# Nanobody mutants against a Clostridium tetani MerR family regulator

The target was a MerR family transcriptional regulator from Clostridium tetani.

Target sequence: MIKEHKLLTGLSAKTIRFYESEDLICVKRNSNTYREYDDKNIDELRRIKILRKLDVLISKIKELNDGKTSLHDIFQAELKKLDENQLNLELKKSIIKLFLIIPLF

Starting nanobody, numbered sequentially: QVQLQESGGGLVQAGGSLRLSCAASGSTSSIDDEGWYRQAPGKEREFVAAISSGGRTNYRDSVKGRFTISRDNAKNTVYLQMNSLKPEDTAVYYCAADVDINGDYSQYWGQGTQVTVSS

Computed backbone of the complex, before any changes:
């Protein structure tokens, strides 16, 4: 496999074959049965890479491709989770700051 | 390399509960997603539940509200708590892990554990 999809996406051939086997992308074969990646495939792979970096499950990406959810809903759920985590961190920081000001001993 | 070992399967009456465990060993820090799949006789293997490295979860619609996936990072173990079991949940349950090692993505499977739900 000498096509430049790794250079364009930063994904290994093994990772791209895994995504194909999970039906996340559809790759055409040329007359010699070699995979032929087009611009649509490159864009799809870049999108998957971003979603994976945001900790979006492969199973959720499948739901997106099947029309069972949307990018909007996925990003809203992720933002809500991040906001909850931020609130928990700020609560912990507030508790610690209180005890730094009020000497307990 | 990642090795997965399931446990906790068995026979249970409808309405009962079981907890499946999937202990991972080897290069466990490289695991991205872990999950459960099941296969009943004469049917295709189907997705049940998954958990990401960051704790995001997803479930097959037919098990939402009955099954809960969780992880104990200290034990490198993923659990599937199965409540309100139905005869249609009868299957071999497989643990799977998706591993990213230096940009090489691989999937590893356990041997499977039988879950049988009687009427």
């Amino acid at each position: 496999m000498i096509k430049e999809h790794k250079l364009l996406t930063g994904l290994s051939a093994k990772t791209i074959r895994f995504y194909e086997s999970e039906d996340l992308i559809c790759v055409k074969r040329n007359s010699n049965t070699y995979r032929e990646y087009d611009d649509k495939n490159i864009d799809e792979l870049r999108r998957i890479k971003i979603l994976r970096k945001l900790d979006v499950l492969i199973s959720k990406i499948k739901e997106l491709n099947d029309g069972k959810t949307s990018l909007h809903d996925i990003f809203q759920a992720e933002l809500k989770k991040l906001d909850e985590n931020q609130l928990n961190l700020e609560l912990k920081k507030s508790i610690i700051k209180l005890f730094l000001i009020i000497p307990l001993f | 390399q990642v090795q997965l070992q399931e446990s906790g399967g068995g026979l249970v009456q409808a309405g009962g509960s079981l907890r499946l465990s999937c202990a991972a060993s080897g290069s466990t820090s490289s695991i991205d997603d872990e999950g459960w799949y099941r296969q009943a006789p004469g049917k295709e293997r189907e997705f049940v539940a998954a958990i990401s490295s960051g704790g995001r979860t997803n479930y097959r619609d037919s098990v939402k509200g009955r099954f809960t996936i969780s992880r104990d990072n200290a034990k490198n173990t993923v659990y599937l708590q199965m409540n309100s079991l139905k005869p249609e949940d009868t299957a071999v349950y497989y643990c799977a892990a998706d591993v990213d090692i230096n940009g090489d993505y691989s999937q590893y499977w356990g041997q499977g554990t039988q879950v049988t739900v009687s009427s």

All structures and binding effects here were computed, not measured, and may be mistaken.

1. The first mutant had phenylalanine in place of Ile51 and histidine in place of Arg56, both in the nanobody's CDR2. Ile51 had only grazed target Leu57, while Arg56 had formed a salt bridge with target Glu78 and rested against Lys81. Predicted affinity was lower, and the starting design remained the parent. No reliable binding pose emerged. Histidine may have fitted the surface poorly, or phenylalanine may have crowded the base of the loop, but their effects could not be separated.

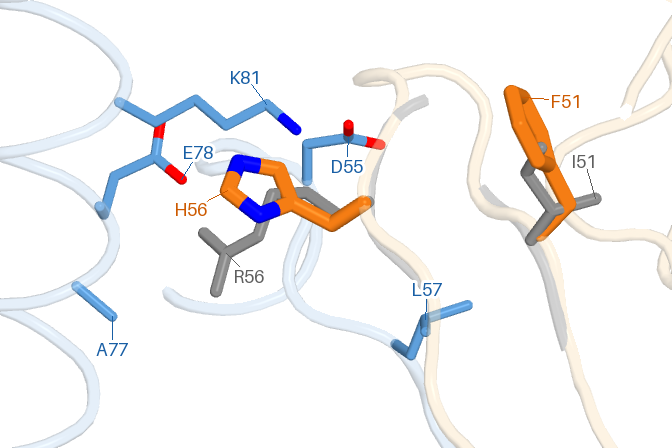
Phe51 and His56 overlaid on the parent's pose near target Asp55, Leu57, Glu78 and Lys81, with old side chains gray, new ones orange and target residues blue. These views use one predicted model apiece and draw its polar contacts as dashes; the discussion ignores those that don't recur across predictions.

2. Glutamate went in place of Asp32 in CDR1, and leucine in place of Arg56. The old residues had formed salt bridges with target Arg52 and Glu78, respectively. The pair was expected to enhance affinity, and this mutant became the parent. Glu32 kept the bridge to Arg52, and Leu56 lay against target Ala77, Glu78 and Lys81. New hydrogen bonds joined nanobody Ser53 to target Asp55, the Gly54 backbone to target Asn85, and the Gly103 backbone to that of target Ser12. Leucine may suit the aliphatic parts of these helical side chains, and glutamate's longer reach may have let the loops settle, but neither mutation was tested alone.

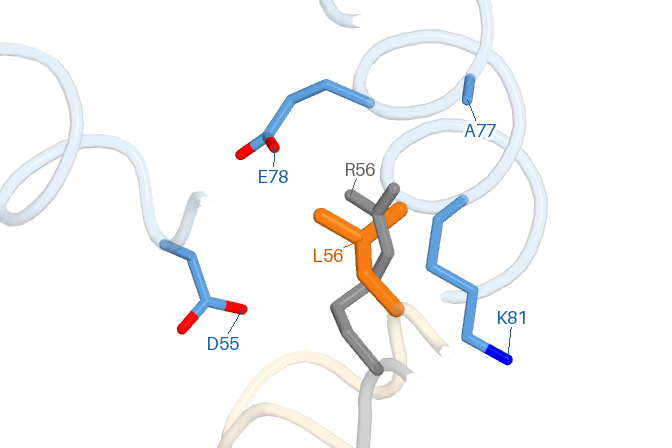
Leucine in place of Arg56, beside target Asp55, Ala77, Glu78 and Lys81.

3. Isoleucine was put in place of Ser52, a CDR2 residue that hydrogen-bonded to target Asp55 and sat against Leu57. The modelled interaction got much weaker, and the parent was kept. The mutant could not be placed with confidence. A bulky, branched side chain probably lacked room here, and it could not supply serine's hydrogen bond.

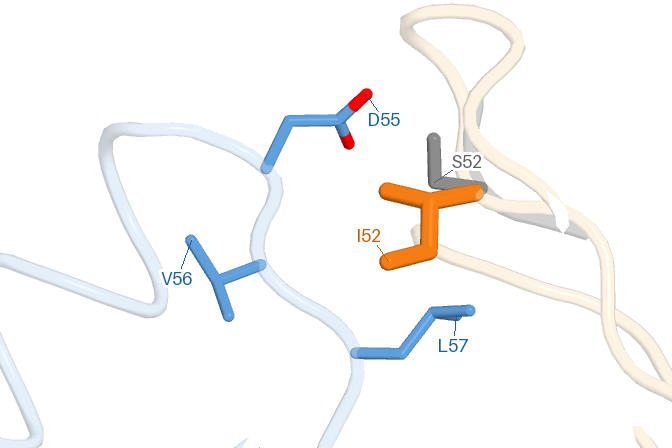
Isoleucine in place of Ser52, overlaid on the parent's pose with target Asp55, Val56 and Leu57.

4. This mutant carried aspartate in place of Ile51, which had made only marginal contact with target Leu57. The mutation was predicted to destabilize the complex greatly and was dropped. No dependable pose was found, and so small a contact did not explain the loss. This position usually faces into a nanobody's core, where a charge could disturb the support for CDR2.

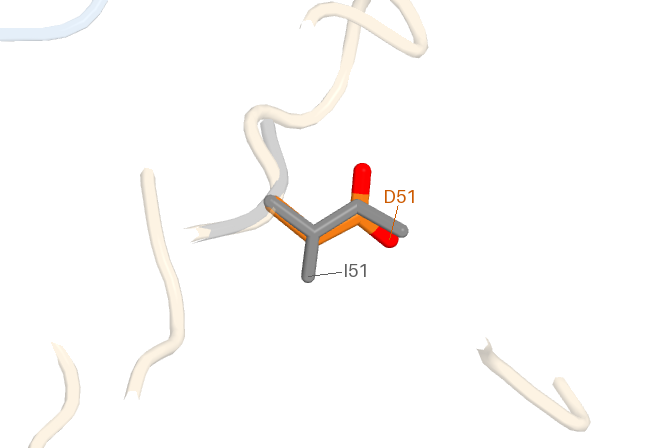
Aspartate in place of Ile51, overlaid on the parent's pose, with no target residue near enough to show.

5. Valine was tried in place of Ser52, removing the hydroxyl that bonded to target Asp55 next to Leu57. Predicted affinity was far lower, so serine stayed. The binding mode was uncertain. Although smaller than isoleucine, valine also branches close to the backbone and may have crowded the same target residues.

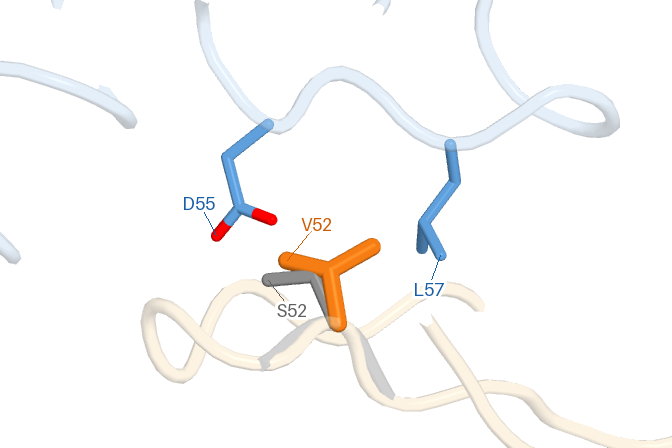
Valine in place of Ser52, overlaid on the parent's pose with target Asp55 and Leu57.

6. Tyrosine was introduced in place of Gly55, which lay in CDR2 and just brushed target Asp55 and Lys81. The change was expected to reduce affinity sharply and was not kept. It gave no trustworthy pose. Glycine's sparse contacts suggested a structural role, perhaps allowing a tight turn that a large aromatic residue would strain.

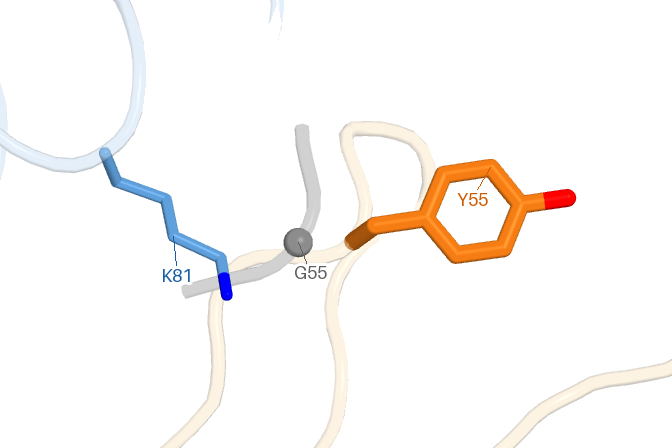
Tyrosine in place of Gly55, near target Lys81.

7. The next mutant had tyrosine in place of Asn58 in CDR2. The asparagine had hydrogen-bonded to target Ser59, Lys60 and Glu63, and also leaned on Lys60. A much weaker modelled interaction left the parent unchanged. The new contacts could not be established. A compact amide can both donate and accept hydrogen bonds, and the long tyrosine ring probably could not serve the same partners.

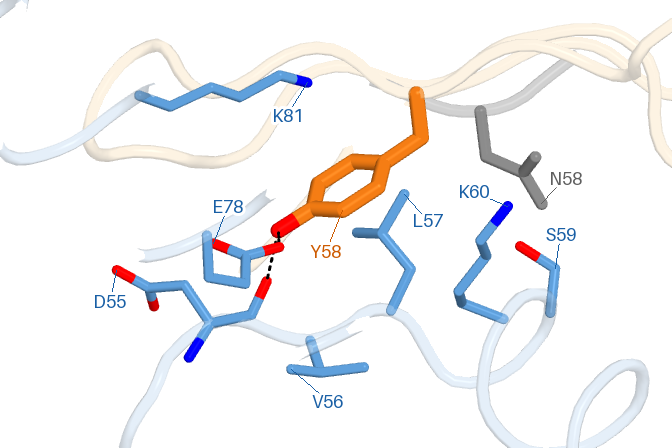
Tyrosine in place of Asn58, among target residues including Leu57, Ser59 and Lys60.

8. Arginine went in place of Gly54, whose backbone in CDR2 had hydrogen-bonded to target Asp55 and Asn85. This was predicted to destabilize the complex severely, and glycine was retained. No convincing pose resulted. The backbone bonds required a close approach, which an added side chain may have blocked either directly or by reshaping the turn.

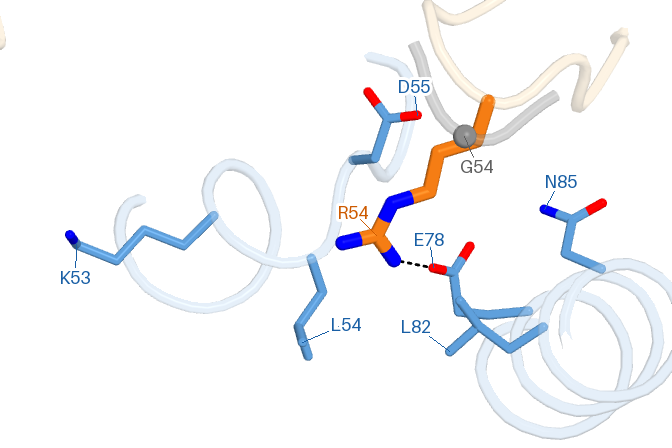
Arginine in place of Gly54, with target residues including Leu54, Asp55, Glu78 and Asn85.

9. Two CDR2 mutations were combined: arginine in place of Ser52 and glycine in place of Ser53. Both serines had hydrogen-bonded to target Asp55. Predicted affinity fell far below that of the parent, and neither mutation was carried forward. The pose was unresolved. Arginine could in principle pair with aspartate but was probably too large for this spot, while glycine removed another hydroxyl and may have added to the loss.

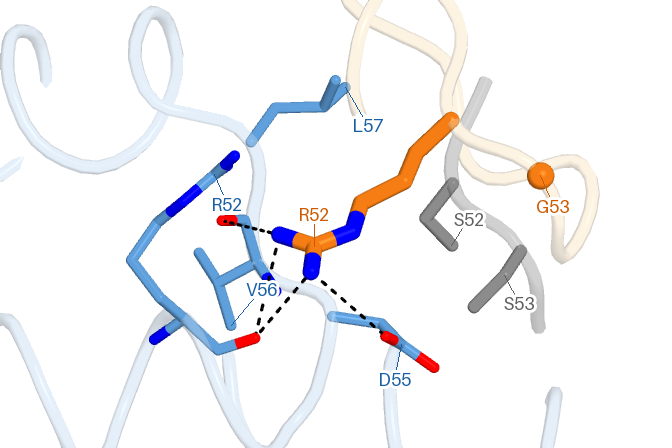
Arginine and glycine in place of Ser52 and Ser53, near target Arg52, Asp55, Val56 and Leu57.

10. In CDR3, methionine was put in place of Tyr105, which had rested on target Thr15 and Phe18 and bonded to Thr15 through its backbone. The modelled interaction got much stronger, making this mutant the parent. Met105 preserved those contacts. Elsewhere, nanobody Asp33 gained a hydrogen bond to the backbone of target Ile58 and was no longer close to the like charge of target Asp55. Nanobody Leu56 and Asp98 picked up packing against target Asp55 and Phe18, respectively, although Gly103 lost its backbone-to-backbone bond with target Ser12. Flexible, nonpolar methionine may have fitted the helix surface more easily than a rigid ring, letting the wider interface adjust.

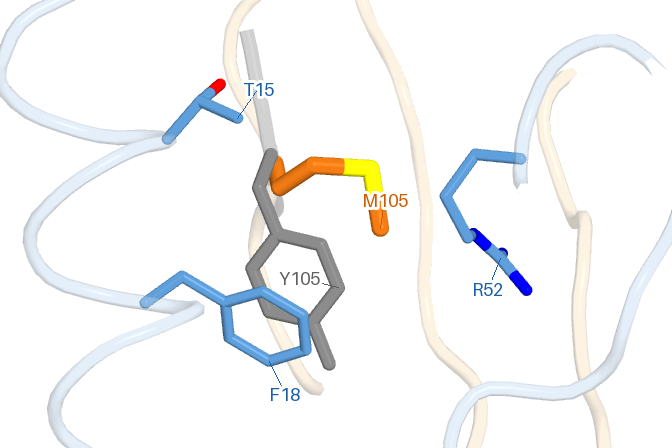
Methionine in place of Tyr105, beside target Thr15, Phe18 and Arg52.

11. Aspartate was tried in place of Gly54, which in this parent made a backbone hydrogen bond to target Asp55. The mutation was expected to reduce affinity greatly and was discarded. The complex could not be modelled reliably. Repulsion from target Asp55 may have contributed, but the similar result with arginine pointed to a need for glycine's small size or backbone freedom.

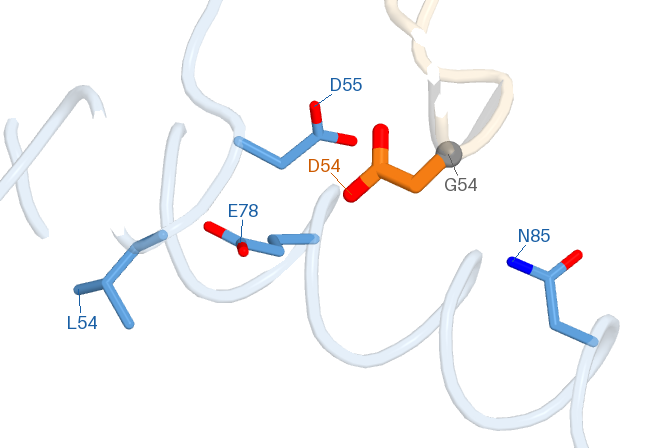
Aspartate in place of Gly54, overlaid on the parent's pose with target Leu54, Asp55, Glu78 and Asn85.

12. This mutant had glutamate in place of Gly55, a residue at the very edge of contact with target Asp55 and Lys81. Predicted affinity was lower, and the parent stood. Glu55 only skimmed the same residues and formed no salt bridge with the lysine. The contacts offered no explanation, though, as with tyrosine, the turn may have preferred glycine.

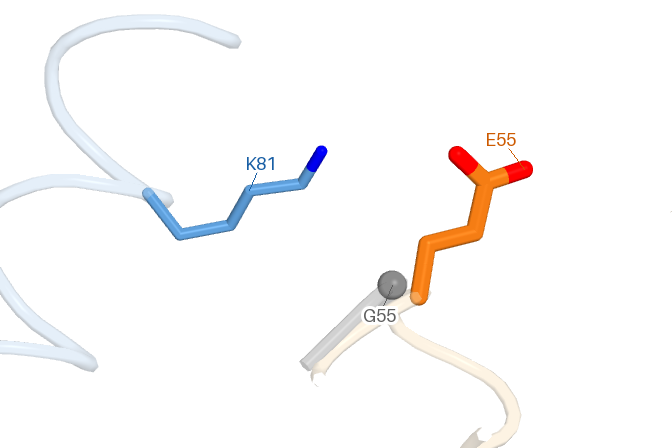
Glutamate in place of Gly55, near target Lys81.

13. Tryptophan went in place of Thr57, a CDR2 residue in light contact with target Leu57. The modelled interaction got weaker, so threonine stayed. Trp57 still hardly reached the leucine, while nanobody Ala50 lost its packing on it and Ser53 lost its hydrogen bond to target Asp55. The large ring apparently shifted its neighbours without adding useful contact.

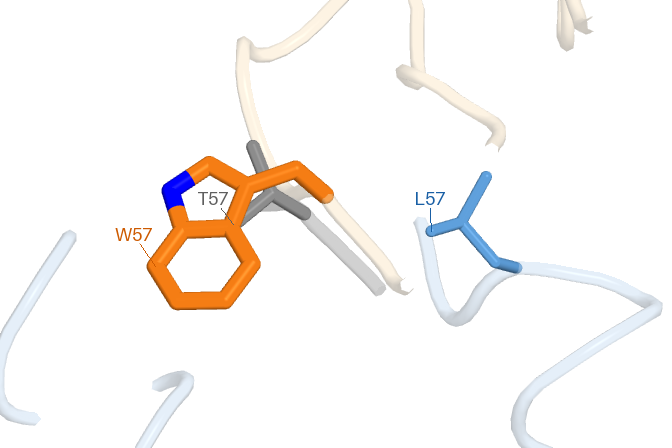
Tryptophan in place of Thr57, beside target Leu57.

14. Leucine was introduced in place of Ser52, the hydrogen-bond partner of target Asp55 and neighbour of Leu57. It was predicted to destabilize the complex strongly and was not retained. No well-defined pose was obtained. Leucine branches farther from the backbone than valine or isoleucine, so moving the branch point seemed insufficient to make a larger, nonpolar residue fit.

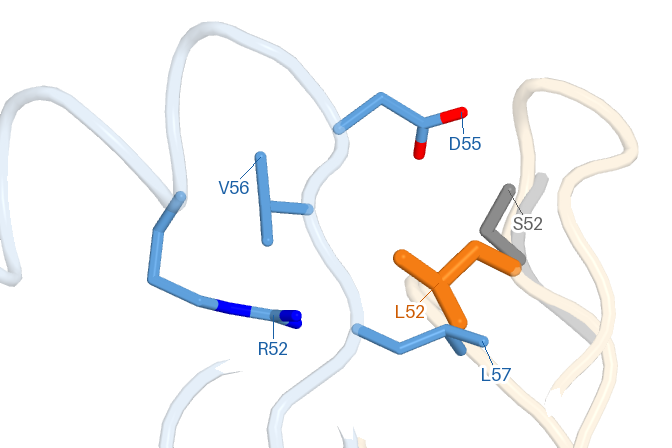
Leucine in place of Ser52, overlaid on the parent's pose with target Arg52, Asp55, Val56 and Leu57.

15. Threonine in place of Ser52 kept a hydroxyl where serine had bonded to target Asp55 and touched Leu57. Predicted affinity was much lower, and the parent was unchanged. The mutant's placement was again uncertain. Since threonine adds only a methyl group, tight space was the likeliest explanation common to the mutations here, with a hydroxyl alone not being enough.

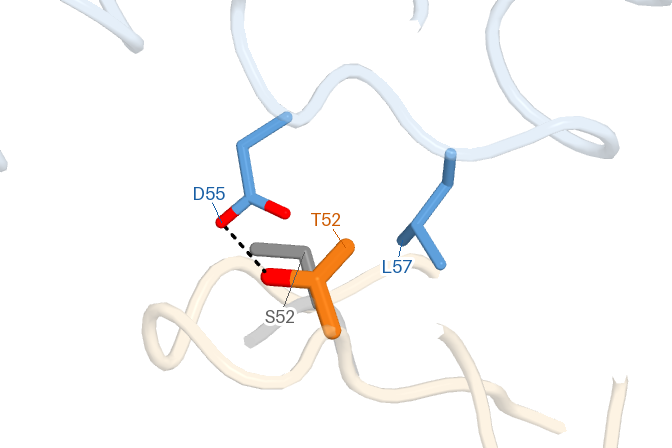
Threonine in place of Ser52, beside target Asp55 and Leu57.

16. Lysine was put in place of Gln107 in CDR3, where glutamine had lain against target Phe18 and hydrogen-bonded to Glu22. The mutation was expected to enhance affinity and was kept. Lys107 formed a salt bridge with target Glu22 and gave up the Phe18 packing. Pairing opposite charges probably outweighed the lost contact.

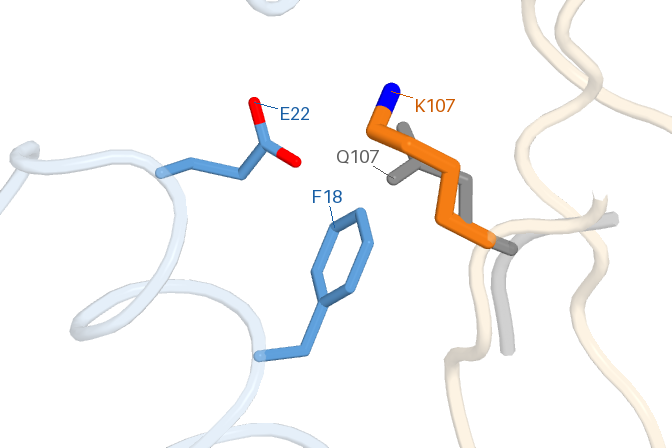
Lysine in place of Gln107, near target Phe18 and Glu22.

The best design overall was mutant 16, which carried Glu32, Leu56, Met105 and Lys107. Its predicted affinity was far higher than that of the starting nanobody, and its interface was modelled with confidence.

Final sequence: QVQLQESGGGLVQAGGSLRLSCAASGSTSSIEDEGWYRQAPGKEREFVAAISSGGLTNYRDSVKGRFTISRDNAKNTVYLQMNSLKPEDTAVYYCAADVDINGDMSKYWGQGTQVTVSS

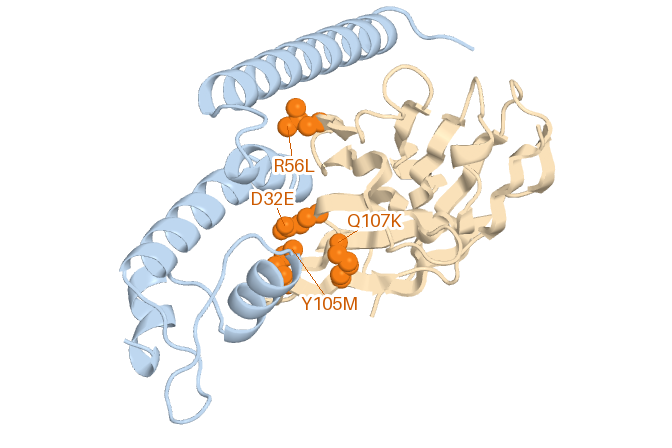
The whole final complex, with the target pale blue, the nanobody pale orange and the side chains that differ from the start as orange spheres.

The predictions favored a compact CDR2 against the target loop bearing Asp55 and Leu57. On the nanobody, this meant serine at 52, glycine at 54 and 55, isoleucine at 51 as likely support, and the amide of Asn58 facing target Ser59, Lys60 and Glu63. Acidic residues at 32 and 33 paired with target Arg52, and glutamate at 32 was favored jointly with aliphatic leucine at 56. In CDR3, the models preferred flexible, nonpolar methionine at 105 against target Thr15 and Phe18, and a positive charge at 107 opposite target Glu22. They argued against anything larger than serine at 52, side chains at 54 or 55, a negative charge at 51, and large aromatic rings at 57 or 58.